# Reshaping a minibinder against a Peptoniphilus HEAT repeat protein

The surface covered by the binder was a stretch of helix and loop where aromatic side chains lay among charged ones. It belonged to a HEAT repeat domain-containing protein from Peptoniphilus, and the sequence used may be just one domain of it. The binder was a helical miniprotein of 71 residues.

Target sequence: MNVFKRKENREKSIYDEILDFEESGQKGSICLNSYFVEKSSDFSIDELKTALLDYYERENKAVEKFCNYFQYHRAEDIIRKFENYIFSMEVFNEQKLVGMSILLMRDTRSIEAMKFGIMLSEFYSLENVRAAIKIITDLGAYEEFTEISLKALKQVNFYPVLRDNIQRRGNEKVKEIVRNME

Starting binder: MSIKKVFKKYFKIFKKSSKGESPSEIEKIAKKVVKEFVKEYKRRTGSSGNVSKFMLTKFAYHNIREYLEEQ

Computed backbone of the complex, before any changes:
Amino acid sequence: MNVFKRKENREKSIYDEILDFEESGQKGSICLNSYFVEKSSDFSIDELKTALLDYYERENKAVEKFCNYFQYHRAEDIIRKFENYIFSMEVFNEQKLVGMSILLMRDTRSIEAMKFGIMLSEFYSLENVRAAIKIITDLGAYEEFTEISLKALKQVNFYPVLRDNIQRRGNEKVKEIVRNME
Amino acid sequence: MSIKKVFKKYFKIFKKSSKGESPSEIEKIAKKVVKEFVKEYKRRTGSSGNVSKFMLTKFAYHNIREYLEEQ
């Protein structure tokens, strides 16, 4: 046993908090401490484009920019415009998109950035990215993510197993969402 | 090479061919159009493409589904 091992000296992500909660064996819903983000009449993705370019060059800086952007924007309001942008680029890198998706879901403290990361998984071969499948499924057990997680996971060959896992782990609202999407 | 620019031609073909058709026929047309789009994209980018067939297919079907939902 390594009693001198310490937690990393960086801010704990929401996903890490979820994992710690579940490892503790506590039953019940975790309270995700997030600010309400109003539906925006501003659909600009200019700052998101800048964050993407920073991600392509220097990943550390990009995380802060994504989180700052999603303080003022809901992922559902801008995902279609972002899709149009990335598919209009002359240079596209699917592997970087996979990395960005995972980074947003795993390493941030922004619910909307995490939702965006899940939505991005609809644009790459999720079947082949075991790490992303695990994270999306874990998040899907929480009502904030259930609908978008199920939508993303539908393309995976063993979706029914993942859906059943989410349903068993989720609270009553999660179970209702699963039933409504069947 | 821009995925959207290449797809534009095939999307136009889909819109025209699918007009007035049954859901079953629309699905067949979509499958054919998507297949031809993927083939043409791969032809234009050659062996150096960094976009998978899966991603091209997902892009195409996403746009087709959006269009059909608006009809």

All structures and binding outcomes here were predicted by computer, and none was measured. Each mutant was compared with the parent sequence, meaning the best design up to that point. In what follows, residues numbered 80 and above belong to the target, and lower numbers to the binder.

## The aromatic patch and its surroundings

The first mutant, M55K, replaced a helix 3 methionine that lay against the target's Phe87, Phe92 and Glu94. Predicted binding went down. The model could no longer place the binder reliably, perhaps because a charged amine is costly to bury among aromatic rings, even with a glutamate nearby.

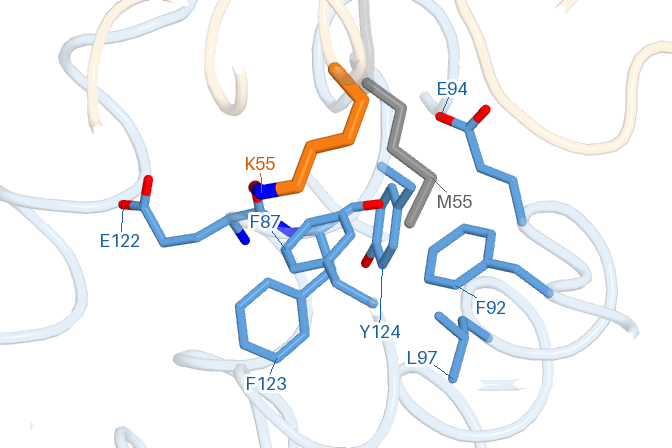
M55K near Phe87, Phe92 and Glu94, with the old side chain gray, the new one orange and target residues blue. Here and below, any dashes link polar atoms that lie close in one sampled model; the text goes by what most predictions agree on, which may be fewer bonds.

M55W exchanged the same methionine for tryptophan. Scoring placed this mutant level with the parent sequence. The indole touched Ile86, Phe87, Phe92 and Phe123 but not Glu94, and the binder's Phe54 also reached Phe123. The site evidently had room for a large nonpolar group, though the added bulk brought no net gain.

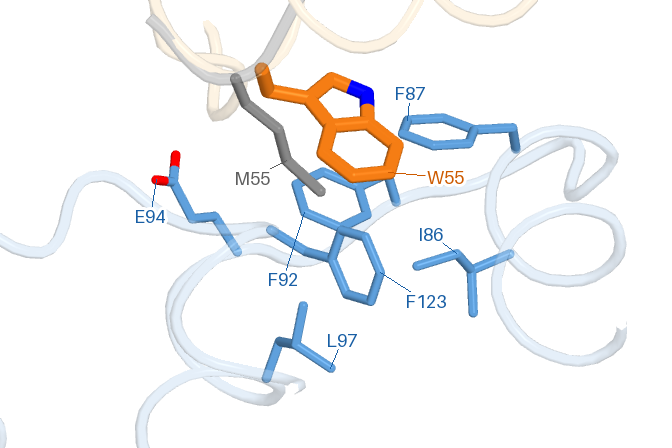
M55W with the target's Ile86, Phe87, Phe92 and Phe123.

F59Q removed a phenylalanine that rested on Phe87, one turn further along helix 3. The complex showed impaired binding in the prediction, and no dependable binding geometry emerged. A polar amide was probably a poor replacement for one ring packed against another.

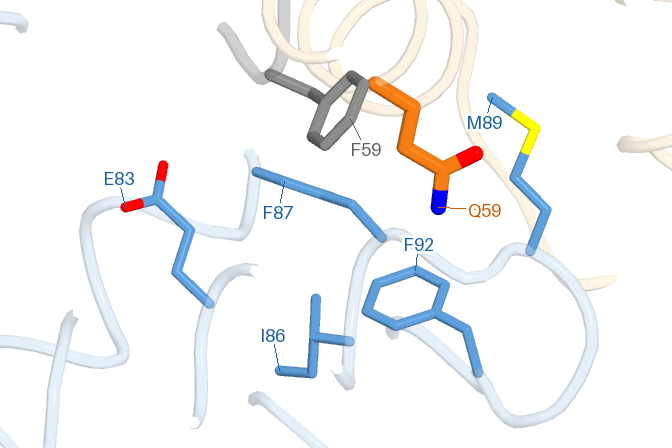
F59Q with the target's Ile86, Phe87 and Phe92.

N50Y altered a loop asparagine that only grazed Glu94. The binder's modelled grip was kept about as it was. Tyr50 lay across Val91, Phe92 and Asn93 and made a backbone-to-backbone hydrogen bond with Glu94, while Lys58 packed against Glu122 and bonded to its backbone. The contacts did not explain why these additions earned nothing.

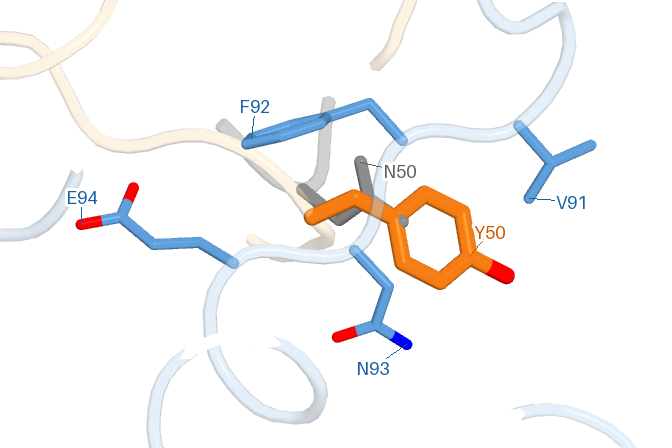
N50Y beside the target's Val91, Phe92, Asn93 and Glu94.

E69N changed a glutamate near the end of helix 3 that brushed Arg80. Predicted binding stayed put. Asn69 had no lasting contact with the target, although Asn50 gained a backbone bond to Glu94 and Lys58 settled against Glu122. Position 69 seemed too peripheral to matter much.

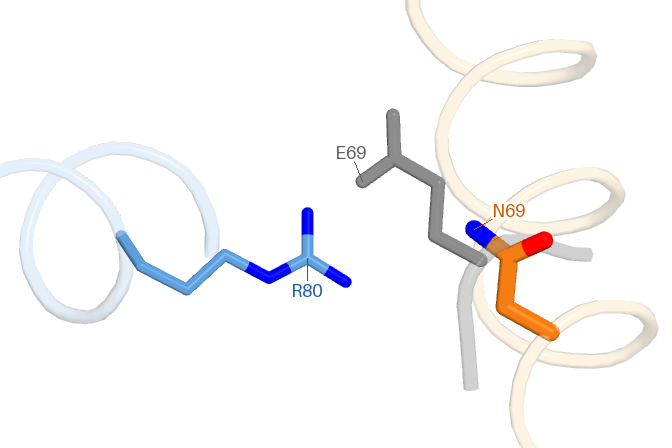
E69N and the target's Arg80.

M55V put valine in place of the methionine that touched Phe87, Phe92 and Glu94. Scoring placed it far above the parent sequence, and it became the new parent. Val55 kept all three partners and added Tyr124, while Lys58 hydrogen-bonded to the backbone of Glu122. A compact, nonpolar side chain may have let the helix seat more snugly than methionine or tryptophan did, without the burial cost of lysine.

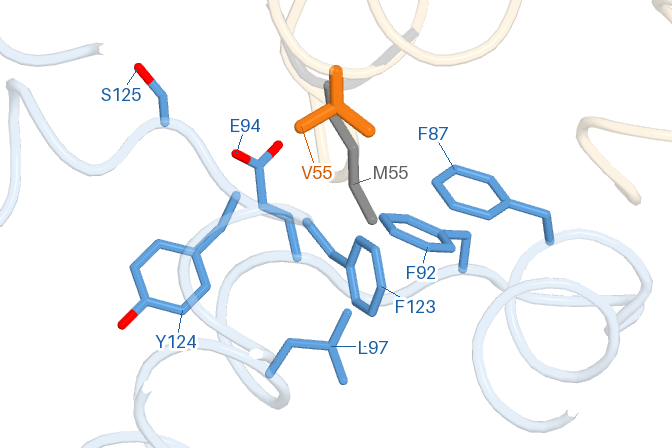
M55V among the target's Phe87, Phe92, Glu94 and Tyr124.

## Helix 1 and the acidic rim

I3A shortened a helix 1 isoleucine that, in the Val55 parent, packed against Phe87 and Phe92 and shared a backbone hydrogen bond with Phe87. Following this substitution, computed binding was severely impaired. Ala3 held no stable contact, and a new one between His62 and Glu83 did not compensate. The isoleucine had probably both covered the rings and held the backbone in bonding position.

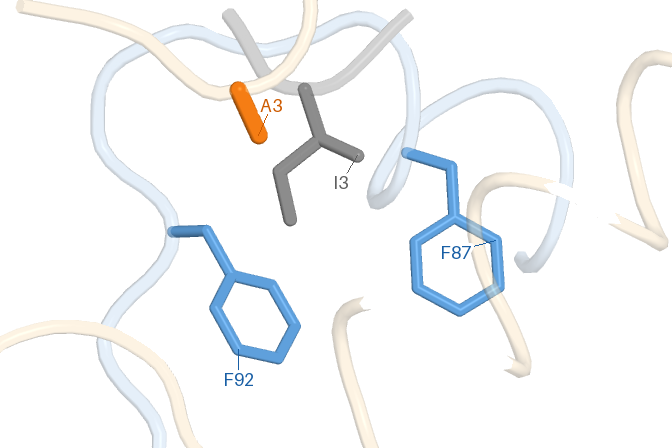
I3A with the target's Phe87 and Phe92.

K58E reversed the charge of the helix 3 lysine that bonded to the backbone of Glu122. The predicted grip loosened. Glu58 found no regular partner, which made chemical sense: a carboxylate cannot donate a hydrogen bond to a backbone carbonyl, and it may also have been repelled by the acidic side chain of Glu122.

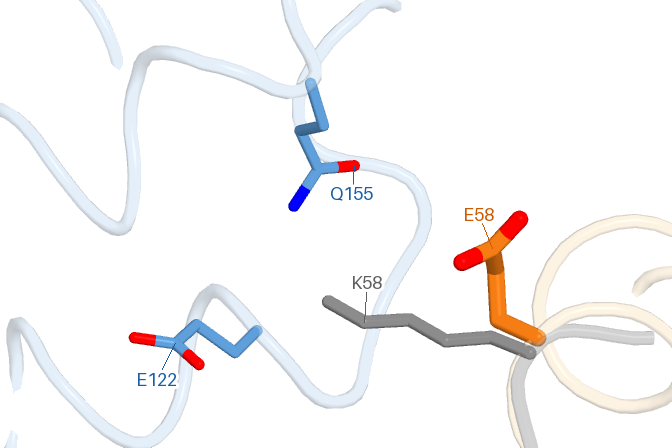
K58E near the target's Glu122 and Gln155.

N50K returned to the loop asparagine, which in this parent made a backbone-to-backbone hydrogen bond with Glu94. Predicted binding went up, and Lys50 was carried forward alongside Val55. The backbone bond remained and Phe54 lost its contact with Tyr124, so the contacts offered no clear explanation. A positive charge near an acidic surface may have supplied an attraction that neither asparagine nor the earlier tyrosine could.

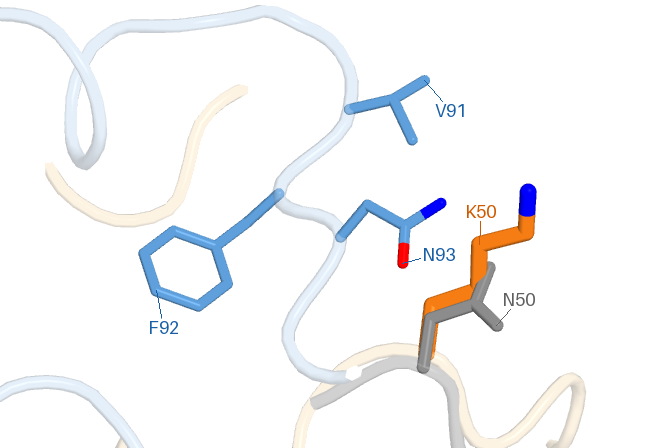
N50K beside the target's Val91, Phe92 and Asn93.

## Helix 3 opposite Arg80 and Glu83

E66R replaced a glutamate that had formed a salt bridge with Arg80 in the starting design but had no persistent contact in the current parent. Scoring placed the mutant below the parent sequence. Arg66 sat close to Arg80, and repulsion between the two positive charges, with no new partner to offset it, was the likely cause.

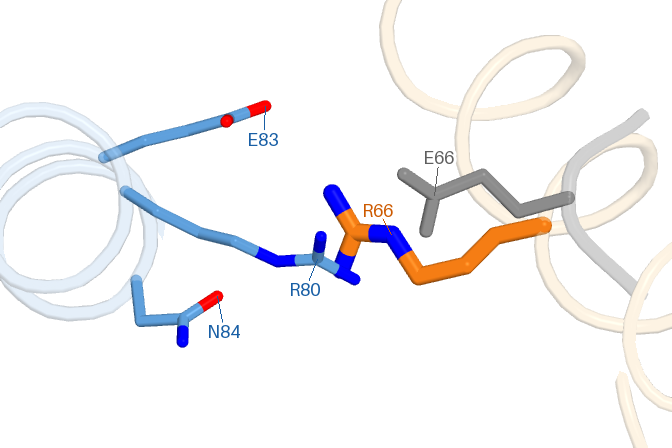
E66R near the target's Arg80, Glu83 and Asn84.

H62N exchanged a histidine that made only glancing contact with Glu83. The modelled complex showed improved binding, so Asn62 joined Val55 and Lys50 in the parent sequence. The asparagine made no sustained contact of its own, suggesting an indirect benefit. The smaller side chain may have let its neighbours settle, since Glu66 was again paired with Arg80 in this design.

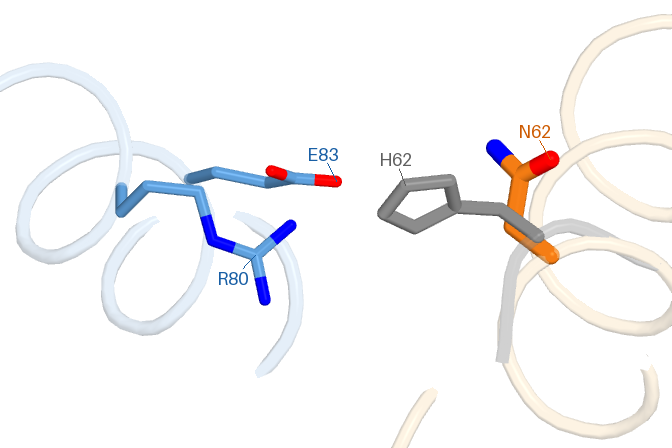
H62N opposite the target's Arg80 and Glu83.

E66R was then tried in the Asn62 background, where it removed that salt bridge. The binder's computed grip stayed much as it was. Arg66 again lay near the like charge of Arg80, but this time it also packed against that residue and formed a salt bridge with Glu83. The new pairing plausibly balanced the repulsion, showing how a substitution can depend on its neighbours. Glu66 was retained.

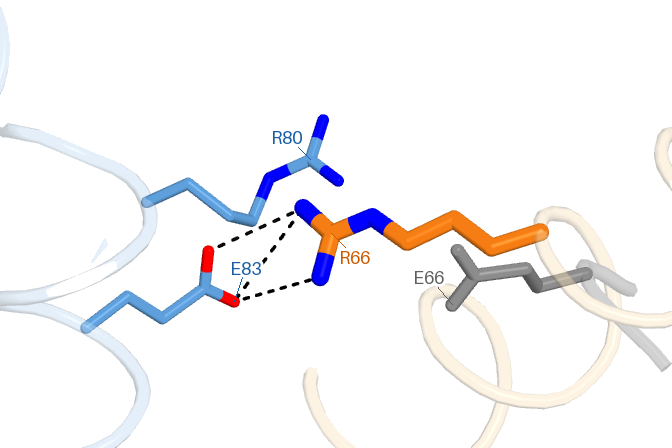
E66R with the target's Arg80 and Glu83.

## The binder's amino terminus

K4M changed a helix 1 lysine whose backbone was hydrogen-bonded to that of Phe87. Predicted binding held steady. Met4 preserved the bond and added packing against the ring, to no evident advantage. The useful part of this position was probably its main chain.

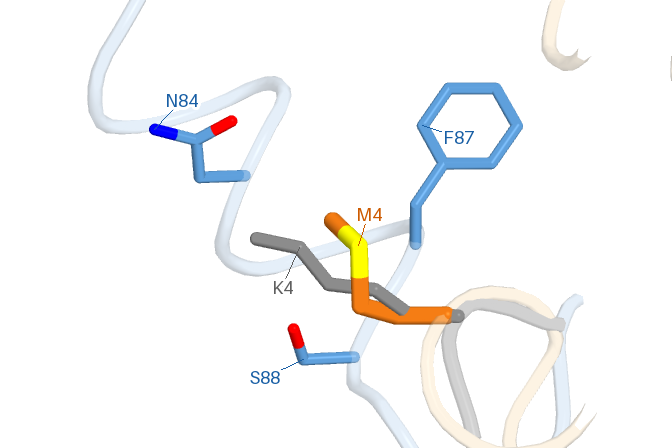
K4M near the target's Asn84, Phe87 and Ser88.

S2A took the hydroxyl from a loop serine that rested against Ser88. Scoring put the mutant on a par with the parent sequence. Ala2 made the same contact, so the hydroxyl appeared dispensable.

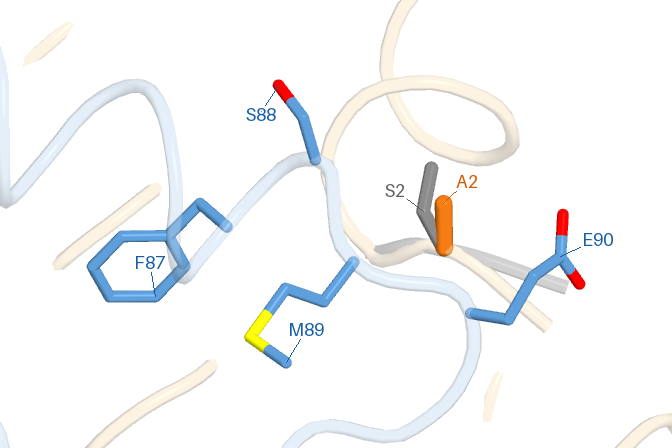
S2A beside the target's Phe87, Ser88, Met89 and Glu90.

M1Q replaced the first residue, whose backbone was hydrogen-bonded to Glu90. The complex showed essentially unchanged binding in the model. Gln1 kept the bond, as might be expected of a main-chain interaction, and Phe54 lost its contact with Gln155 at no apparent cost.

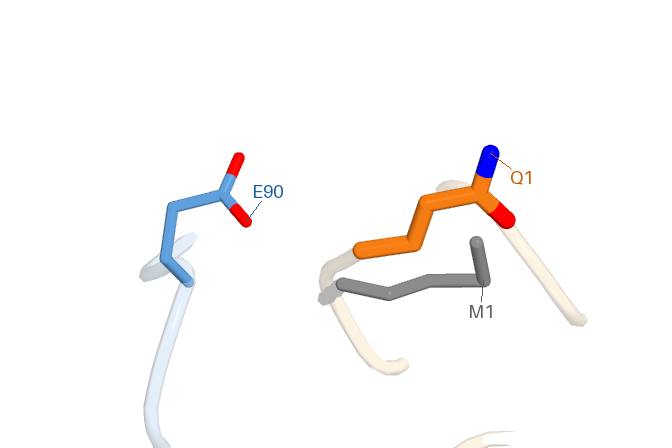
M1Q and the target's Glu90.

## What this target wants

The best design was M55V+N50K+H62N. Its predicted binding was far better than that of the starting binder, and its interface was modelled with confidence.

Final binder: MSIKKVFKKYFKIFKKSSKGESPSEIEKIAKKVVKEFVKEYKRRTGSSGKVSKFVLTKFAYNNIREYLEEQ

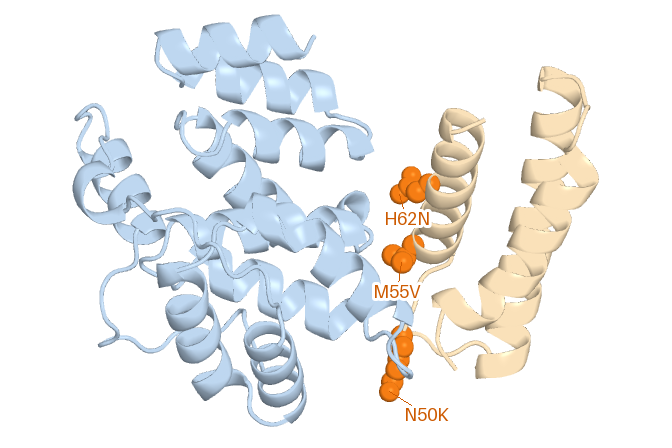
The whole final complex, with the target pale blue, the binder pale orange and the side chains that differ from the start as orange spheres.

Above all, the predictions favored nonpolar cover for the target's Phe87 and Phe92. The binder supplied it through a substantial aliphatic side chain at position 3, a compact valine at 55 and an aromatic ring at 59. Val51 also touched Phe92, Phe54 rested on Ser125 and Gln155, and Ser52 hydrogen-bonded to Glu94, though these three binder positions were never varied.

Around that core, the predictions favored lysine at 58 to bond with the backbone of Glu122, lysine at 50 near Glu94, and asparagine over histidine at 62. Glutamate at 66 suited Arg80, with arginine tolerated only when it also reached Glu83. Positions 1, 2, 4 and 69 accepted the substitutions tried, and extra packing from positions 4 or 50 brought no gain. The changes to avoid, by these predictions, were lysine at 55, a polar amide at 59, a shortened side chain at 3 and a negative charge at 58.